Side-chain swaps in a minibinder against an MSP domain-containing protein

The target is an MSP domain-containing protein from Strongyloidea nematodes, and the sequence used may be a single domain of it.

Target sequence: MALYGHPQSIVLDANGGSKLYTLINAGMTDLVYKIRSSNNEDYRFRTVYGIVKAGSTATIEVVRSKAPPKADRFVVHYAVLPTGMTDPQLACTDFCPIGAITVGLYAMP

The binder is a helical miniprotein of 66 residues, starting from: SLSAFAALGLYEYLNNKEMTDEGIEALAEYMYKMLSKETLEEYLEEAIRVDDKNMRRAAKRALELA

Predicted complex (target, then binder):
């Protein structure tokens, strides 16, 4: 029961922009995820909560506002999706993560 | 402006591949020219924290060029 992600780090334009991050669930169990960022001022995530069904992928859009270059990171915490649960935000109310992915964030001028 | 050499280094990095020594040098030259020493030190520290070997190699090399 593991969630994988690609790429290891993301580079965005310091003048603003967006990039996609791919989550991969190659296992047999549906997973739910929650994103935490080291810099919520400069970065926004289109899907802060989500479900990645067994054998499927999902994408996260990472959006950066214009700000000076700075090193940051985000963490994708993930857990087993409770049986029958369809609302990822509700599924994270009693969130007990089984793992995490840490993703580097860099900006280039 | 971004040179073709620097663009190839950044492209290799973004494709999450083990970078060649030439690719590392290209990315490092770009970073040296475009980022302050303080920012390079931050990038190195973060690369160590998240275990990003390619960024660690490039940032360390960029600091040596300073």
């Amino acid at each position: 029961m593991a969630l994988y992600g690609h790429p290891q780090s993301i580079v965005l334009d310091a003048n603003g922009g967006s990039k996609l991050y791919t989550l991969i669930n190659a296992g047999m169990t549906d997973l739910v995820y929650k994103i935490r960022s080291s810099n919520n001022e400069d970065y926004r995530f289109r899907t802060v909560y989500g479900i990645v069904k067994a054998g499927s992928t999902a994408t996260i859009e990472v959006v950066r506002s214009k700000a000076p270059p700075k090193a940051d990171r985000f963490v994708v915490h993930y857990a087993v999706l409770p049986t029958g649960m369809t609302d990822p935000q509700l599924a994270c109310t009693d969130f007990c993560p089984i793992g995490a992915i840490t993703v580097g964030l860099y900006a280039m001028p | 402006s971004l040179s073709a050499f620097a663009a190839l280094g950044l492209y290799e990095y973004l494709n999450n591949k083990e970078m060649t020594d030439e690719g590392i040098e290209a990315l490092a030259e770009y970073m040296y020219k475009m980022l302050s020493k303080e920012t390079l030190e931050e990038y190195l520290e973060e690369a160590i924290r998240v275990d990003d070997k390619n960024m660690r190699r490039a940032a360390k090399r960029a600091l040596e060029l300073a």

The site consists mostly of strands and their adjoining loops. It includes nonpolar target residues such as Val11, Ala71 and Met108, the aromatic Tyr106, and polar or charged residues such as Gln8, Asp72 and Arg73. All structures and binding outcomes here are predicted, not measured. Each design is made from, and compared with, the best one so far, called the parent.

Design 1. The swaps E42D and Y43F alter neighbors in binder helix 3. The starting design has no reliable placement on the target, so the old residues have no assignable contacts. Taken together, the swaps appear to favor predicted binding greatly. Binder Asp42 hydrogen-bonds to the backbone of target Ala71, while Phe43 lies against target Lys70, Ala71, Tyr106 and Met108. A shorter acid may reach the backbone more neatly, and a ring without a hydroxyl may suit this largely nonpolar patch, but neither effect is isolated. Both swaps carry forward.

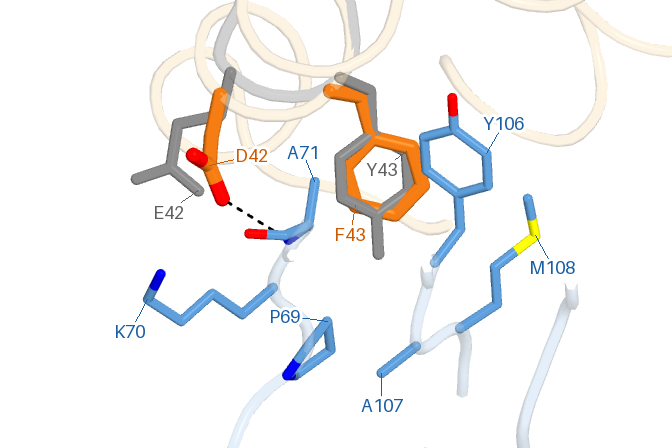
Y43F and E42D near target Ala71, Tyr106 and Met108, with old side chains gray, new ones orange and target residues blue. The close-ups each come from a single predicted structure, whose polar contacts are dashed; the discussion ignores those that don't recur across predictions.

Design 2. A47T in helix 3 is paired with M55L in helix 4. Binder Ala47 grazes target Tyr106, and Met55 rests against it. With these swaps, predicted binding weakens sharply, and the parent stays. The binder no longer docks convincingly. Branched side chains may fit poorly around the tyrosine, though either swap could be responsible.

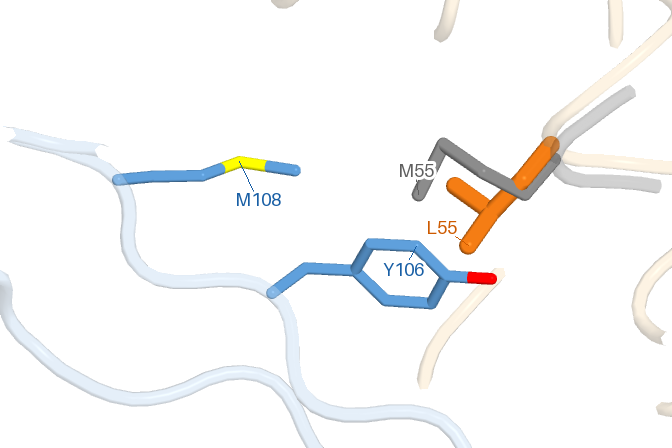
M55L overlaid on the parent's pose, beside target Tyr106 and Met108.

Design 3. This design combines F43L, E46R, A47V and D52H. In the parent, Phe43 and Ala47 meet target Tyr106, Glu46 forms a salt bridge with target Arg73, and the loop residue Asp52 hydrogen-bonds to target Ser9 and Tyr106. Carrying all four swaps, the binder forms a modelled interaction far weaker than the parent's, and it is set aside. No dependable pose remains. Losing the ring, reversing a charge and disturbing hydrogen bonds are all plausible causes.

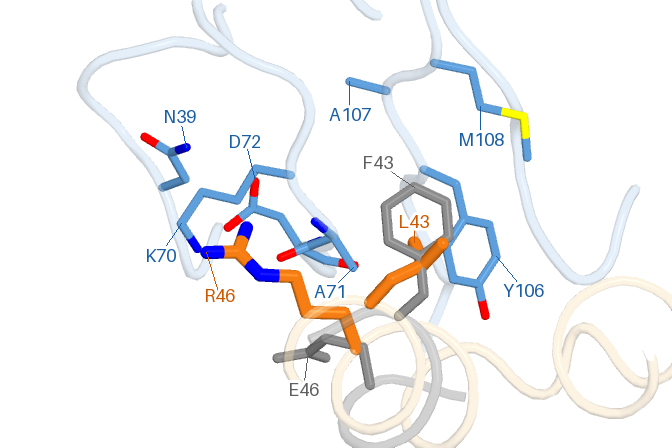
F43L and E46R overlaid on the parent's pose, near target Ala71, Asp72 and Tyr106.

Design 4. R49E reverses the charge of a helix 3 arginine that lies against target Arg73, positive beside positive. As a result of the swap, predicted affinity falls steeply, so the parent is kept. Although a repulsion is removed, the binder has no clear placement. One possibility is that Glu49 interferes with binder Glu46, an acid one turn away that already pairs with the same target arginine.

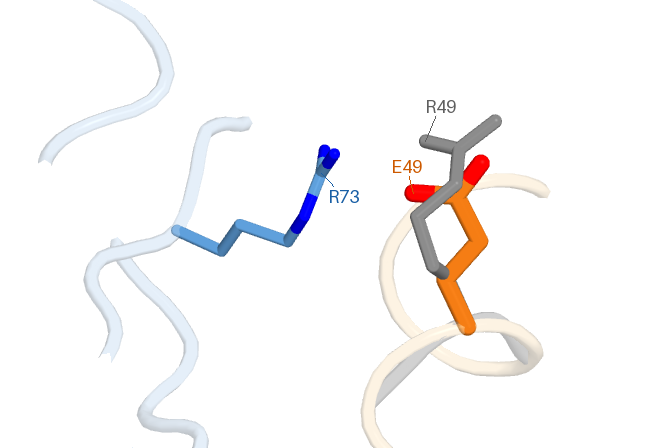
R49E overlaid on the parent's pose, beside target Arg73.

Design 5. D42H replaces the binder aspartate bonded to the backbone of target Ala71, and M55F replaces the methionine on target Tyr106. Given these swaps, the model expects diminished binding, and neither is kept. His42 only brushes Ala71, while Phe55 reaches target Val11 as well as Tyr106. The binder shifts, making new contacts through its Ala4 and Leu8, but its Asp52 leaves target Gln8 and Tyr106. The lost hydrogen bonds may outweigh the added packing.

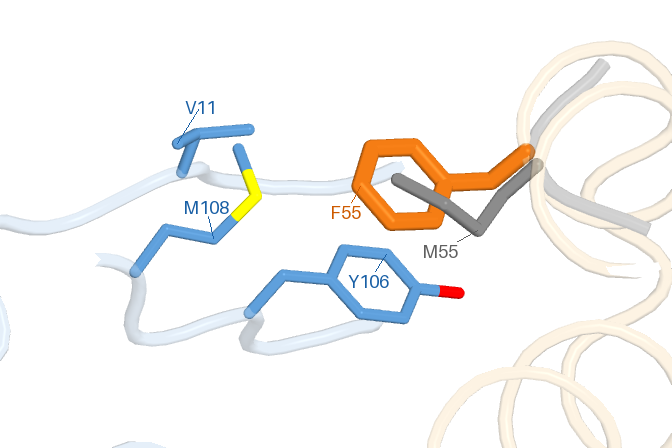
M55F with target Val11, Tyr106 and Met108.

Design 6. E46V replaces the helix 3 glutamate that touches target Ala71 and Asp72 and pairs with Arg73. The variant shows better predicted binding and becomes the parent. Val46 gives up the salt bridge, keeps the other contacts and adds target Tyr106. A compact nonpolar side chain seems more useful here than an ion pair, perhaps because it costs less to remove from water.

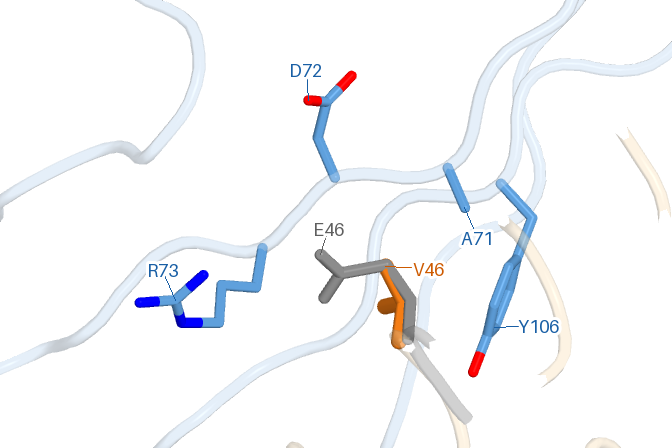
E46V with target Ala71, Asp72, Arg73 and Tyr106.

Design 7. F43I exchanges the binder ring spanning target Lys70, Ala71, Tyr106 and Met108 for a branched aliphatic chain. Taken on its own, it appears to disfavor binding in the model, so Phe43 stays. Ile43 reaches only Ala71 and Tyr106. Binder Met31 and Met55 pick up target Met108, while Val50 loses target Arg73. Isoleucine probably covers too little of the patch.

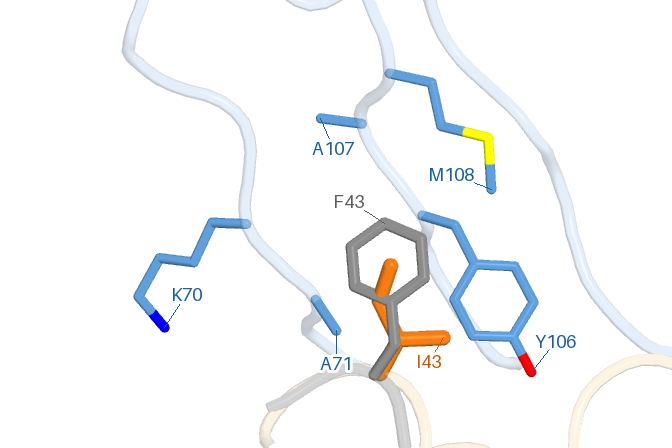
F43I with target Lys70, Ala71, Tyr106 and Met108.

Design 8. F43W enlarges the ring on that same patch. With this swap, computed binding weakens greatly, and the parent stands. Trp43 meets target Ala71, Tyr106, Ala107 and Met108 but not Lys70. Binder Leu35, Asp42 and Val46 lose their packing against target Pro69, Ala71 and Tyr106, respectively. The bulky indole likely props its neighbors away from the surface.

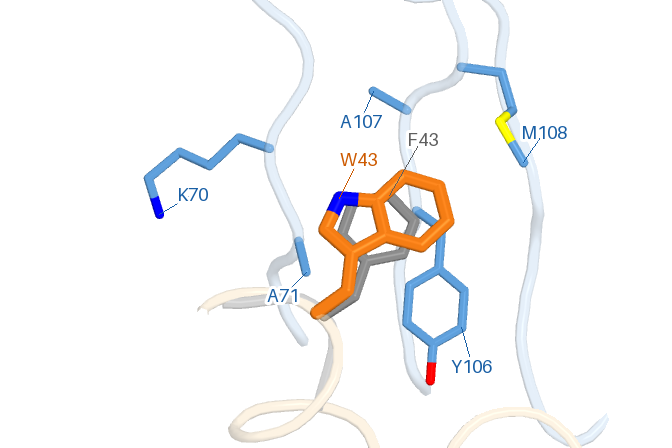
F43W with target Ala71, Tyr106, Ala107 and Met108.

Design 9. V46Y changes the binder valine on target Ala71, Asp72 and Tyr106, and D51H changes a loop residue whose backbone hydrogen-bonds to target Gln8. Carrying both, the binder is predicted to interact far more weakly than the parent, which is retained. The complex has no trustworthy arrangement. Tyrosine may be too large for position 46, although the histidine could also disturb the loop.

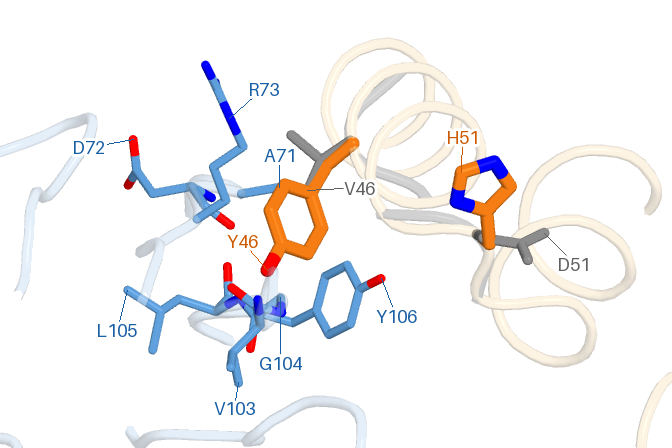
V46Y and D51H overlaid on the parent's pose, near target Ala71, Arg73 and Tyr106.

Design 10. M34Y replaces a helix 2 methionine resting on target Pro109, and A47Q replaces the alanine that skims target Tyr106. As a result, expected affinity decreases sharply, and both swaps are dropped. Without a credible pose, there are no new contacts to interpret. Both side chains grow, so crowding is a reasonable guess.

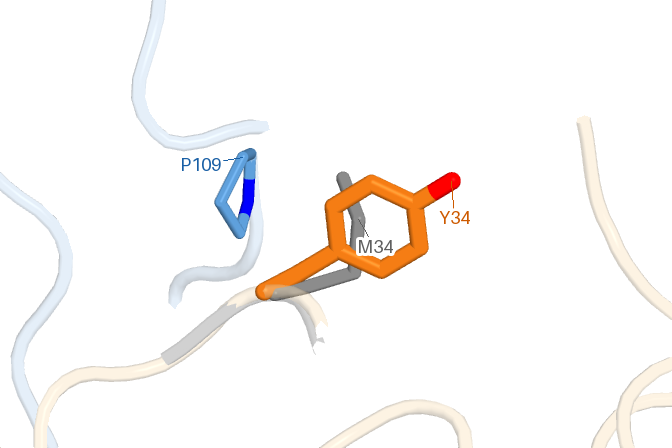
M34Y overlaid on the parent's pose, beside target Pro109.

Design 11. R49E is now made in the Val46 parent, where binder Arg49 still lies against target Arg73. Given this swap, the model expects essentially unaltered binding, and Arg49 stays. Glu49 forms a salt bridge with Arg73, while binder Val50 loses contact with that residue, possibly cancelling the gain. This design differs from design 4 only at position 46, which suggests that the earlier penalty depends on having both acids.

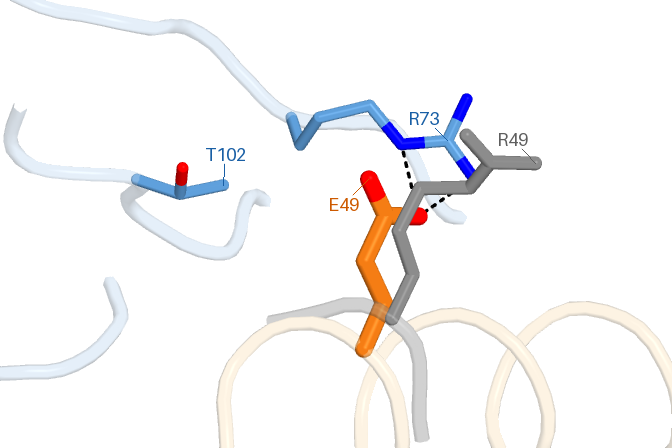
R49E with target Arg73 and Thr102.

Design 12. Y13E, Y30W, L35R and D51N come together. In the parent, Tyr13 touches target Val11, Tyr30 target Met108, and Leu35 target Pro69 and Pro109, while the Asp51 backbone bonds to target Gln8. The variant shows poorer predicted binding and is not kept. In a shifted pose, Trp30 adds contact with Val11 and a hydrogen bond to the Pro109 backbone, and Asn51 preserves the Gln8 bond. Glu13 and Arg35 find no stable partners, so placing charges opposite nonpolar target residues may be the cost.

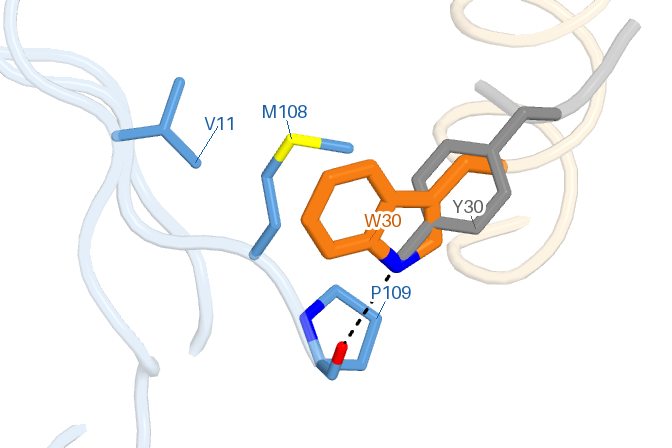
Y30W with target Val11, Met108 and Pro109.

Design 13. N16G removes a binder loop side chain that has no lasting contact with the target. Taken on its own, it appears binding-neutral in the prediction, and the parent is unchanged. Gly16 makes no regular contact either, which probably explains the tolerance.

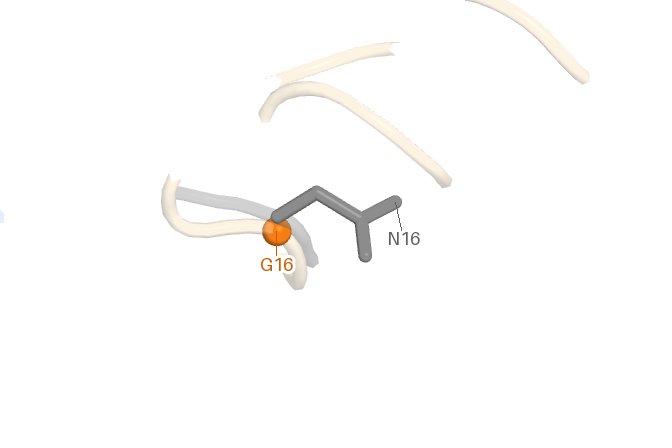
N16G, with no target residue near enough to be drawn.

Design 14. L35T puts a smaller, more polar residue in place of the loop leucine on target Pro69 and Pro109. With this swap, predicted binding improves, giving a new parent. Thr35 only grazes the prolines. Elsewhere, binder Leu8 gains target Met108, Tyr11 gains target Val11, and Glu12 forms a salt bridge with target Lys19. Binder Tyr13 leaves Val11, and Asp51 and Asp52 release target Gln8. The benefit seems to come from these rearrangements, since local contact shrinks.

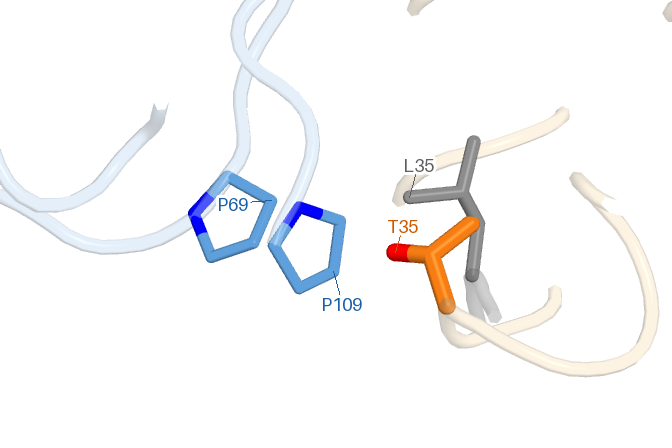
L35T with target Pro69 and Pro109.

Design 15. L27F changes a helix 2 leucine with no consistent target contact, and R49E again changes the arginine beside target Arg73. Carrying this pair, the binder forms a computed interaction far weaker than the parent's, so the parent remains. Phe27 reaches target Met108 and Glu49 pairs with Arg73. Binder Tyr13 and Leu14 move onto target Val11, but the contacts just gained by Leu8, Tyr11 and Glu12 disappear. That loss may explain the decline, which cannot be assigned to either swap alone.

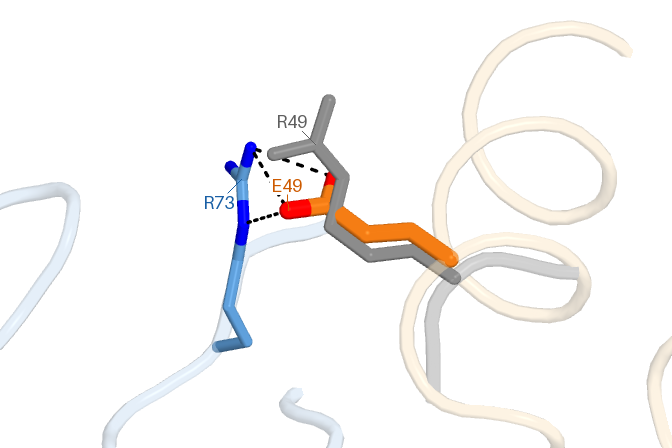
R49E beside target Arg73.

Design 16. E12Q, N16G, L27F and T35L are combined. In the parent, Glu12 pairs with target Lys19, Asn16 now touches target Gln8, Leu27 has no regular target partner, and Thr35 skims target Pro69 and Pro109. As a result of these swaps, predicted affinity increases, and all four are kept. Gln12 lies against target Val11 and Leu35 against Pro109, while Gly16 and Phe27 lightly touch target Gln8 and Met108, respectively. Binder Asp51 and Asp52 regain Gln8 as Val50 loses its backbone bond to it. Engaging helix 1 and this loop together may be the advantage, but no single swap can take the credit.

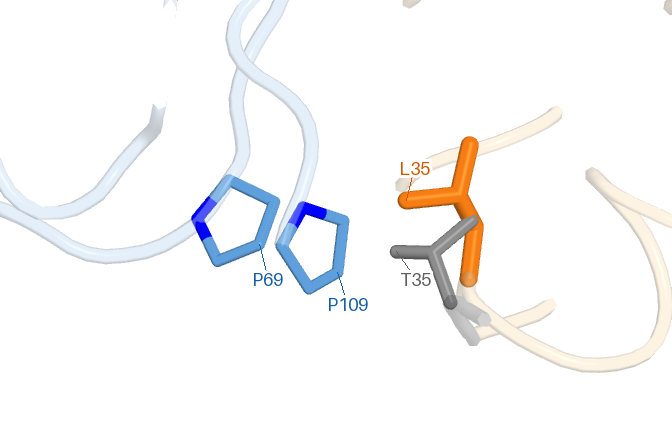
T35L with target Pro69 and Pro109.

Design 16 is the best overall, with a confidently modelled interface and far better predicted binding than the start. Its sequence is: SLSAFAALGLYQYLNGKEMTDEGIEAFAEYMYKMLSKETLEDFLEVAIRVDDKNMRRAAKRALELA

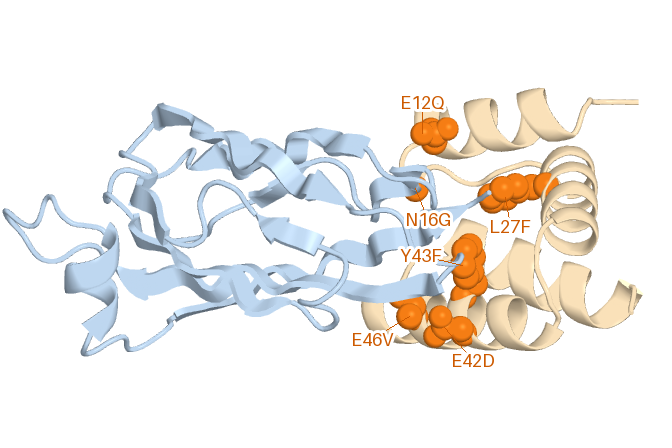
The final complex, with the target pale blue, the binder pale orange and side chains that differ from the start as orange spheres.

The predictions favor a binder whose helix 3 fits closely over target Ala71 and Tyr106. Binder position 43 does best with phenylalanine, isoleucine apparently being too small and tryptophan too large, and position 46 favors valine over glutamate. The best designs also keep Asp42 for the target backbone, Asp52 for target Ser9 and Tyr106, a small Ala47, and flexible Met34 and Met55, although these positions are tested only in combinations.

Around that core, the favored design places uncharged side chains on nonpolar surface: binder Leu8, Tyr11 and Gln12 on target Val11, Tyr30 on target Met108, and Leu35 on target Pro109, though threonine at 35 does better in one background. The predictions caution against added bulk near target Tyr106 and, less firmly, against charges facing target Val11 or the prolines. They also favor leaving binder Arg49 alone, since glutamate there is at best neutral, even when it forms a salt bridge with target Arg73.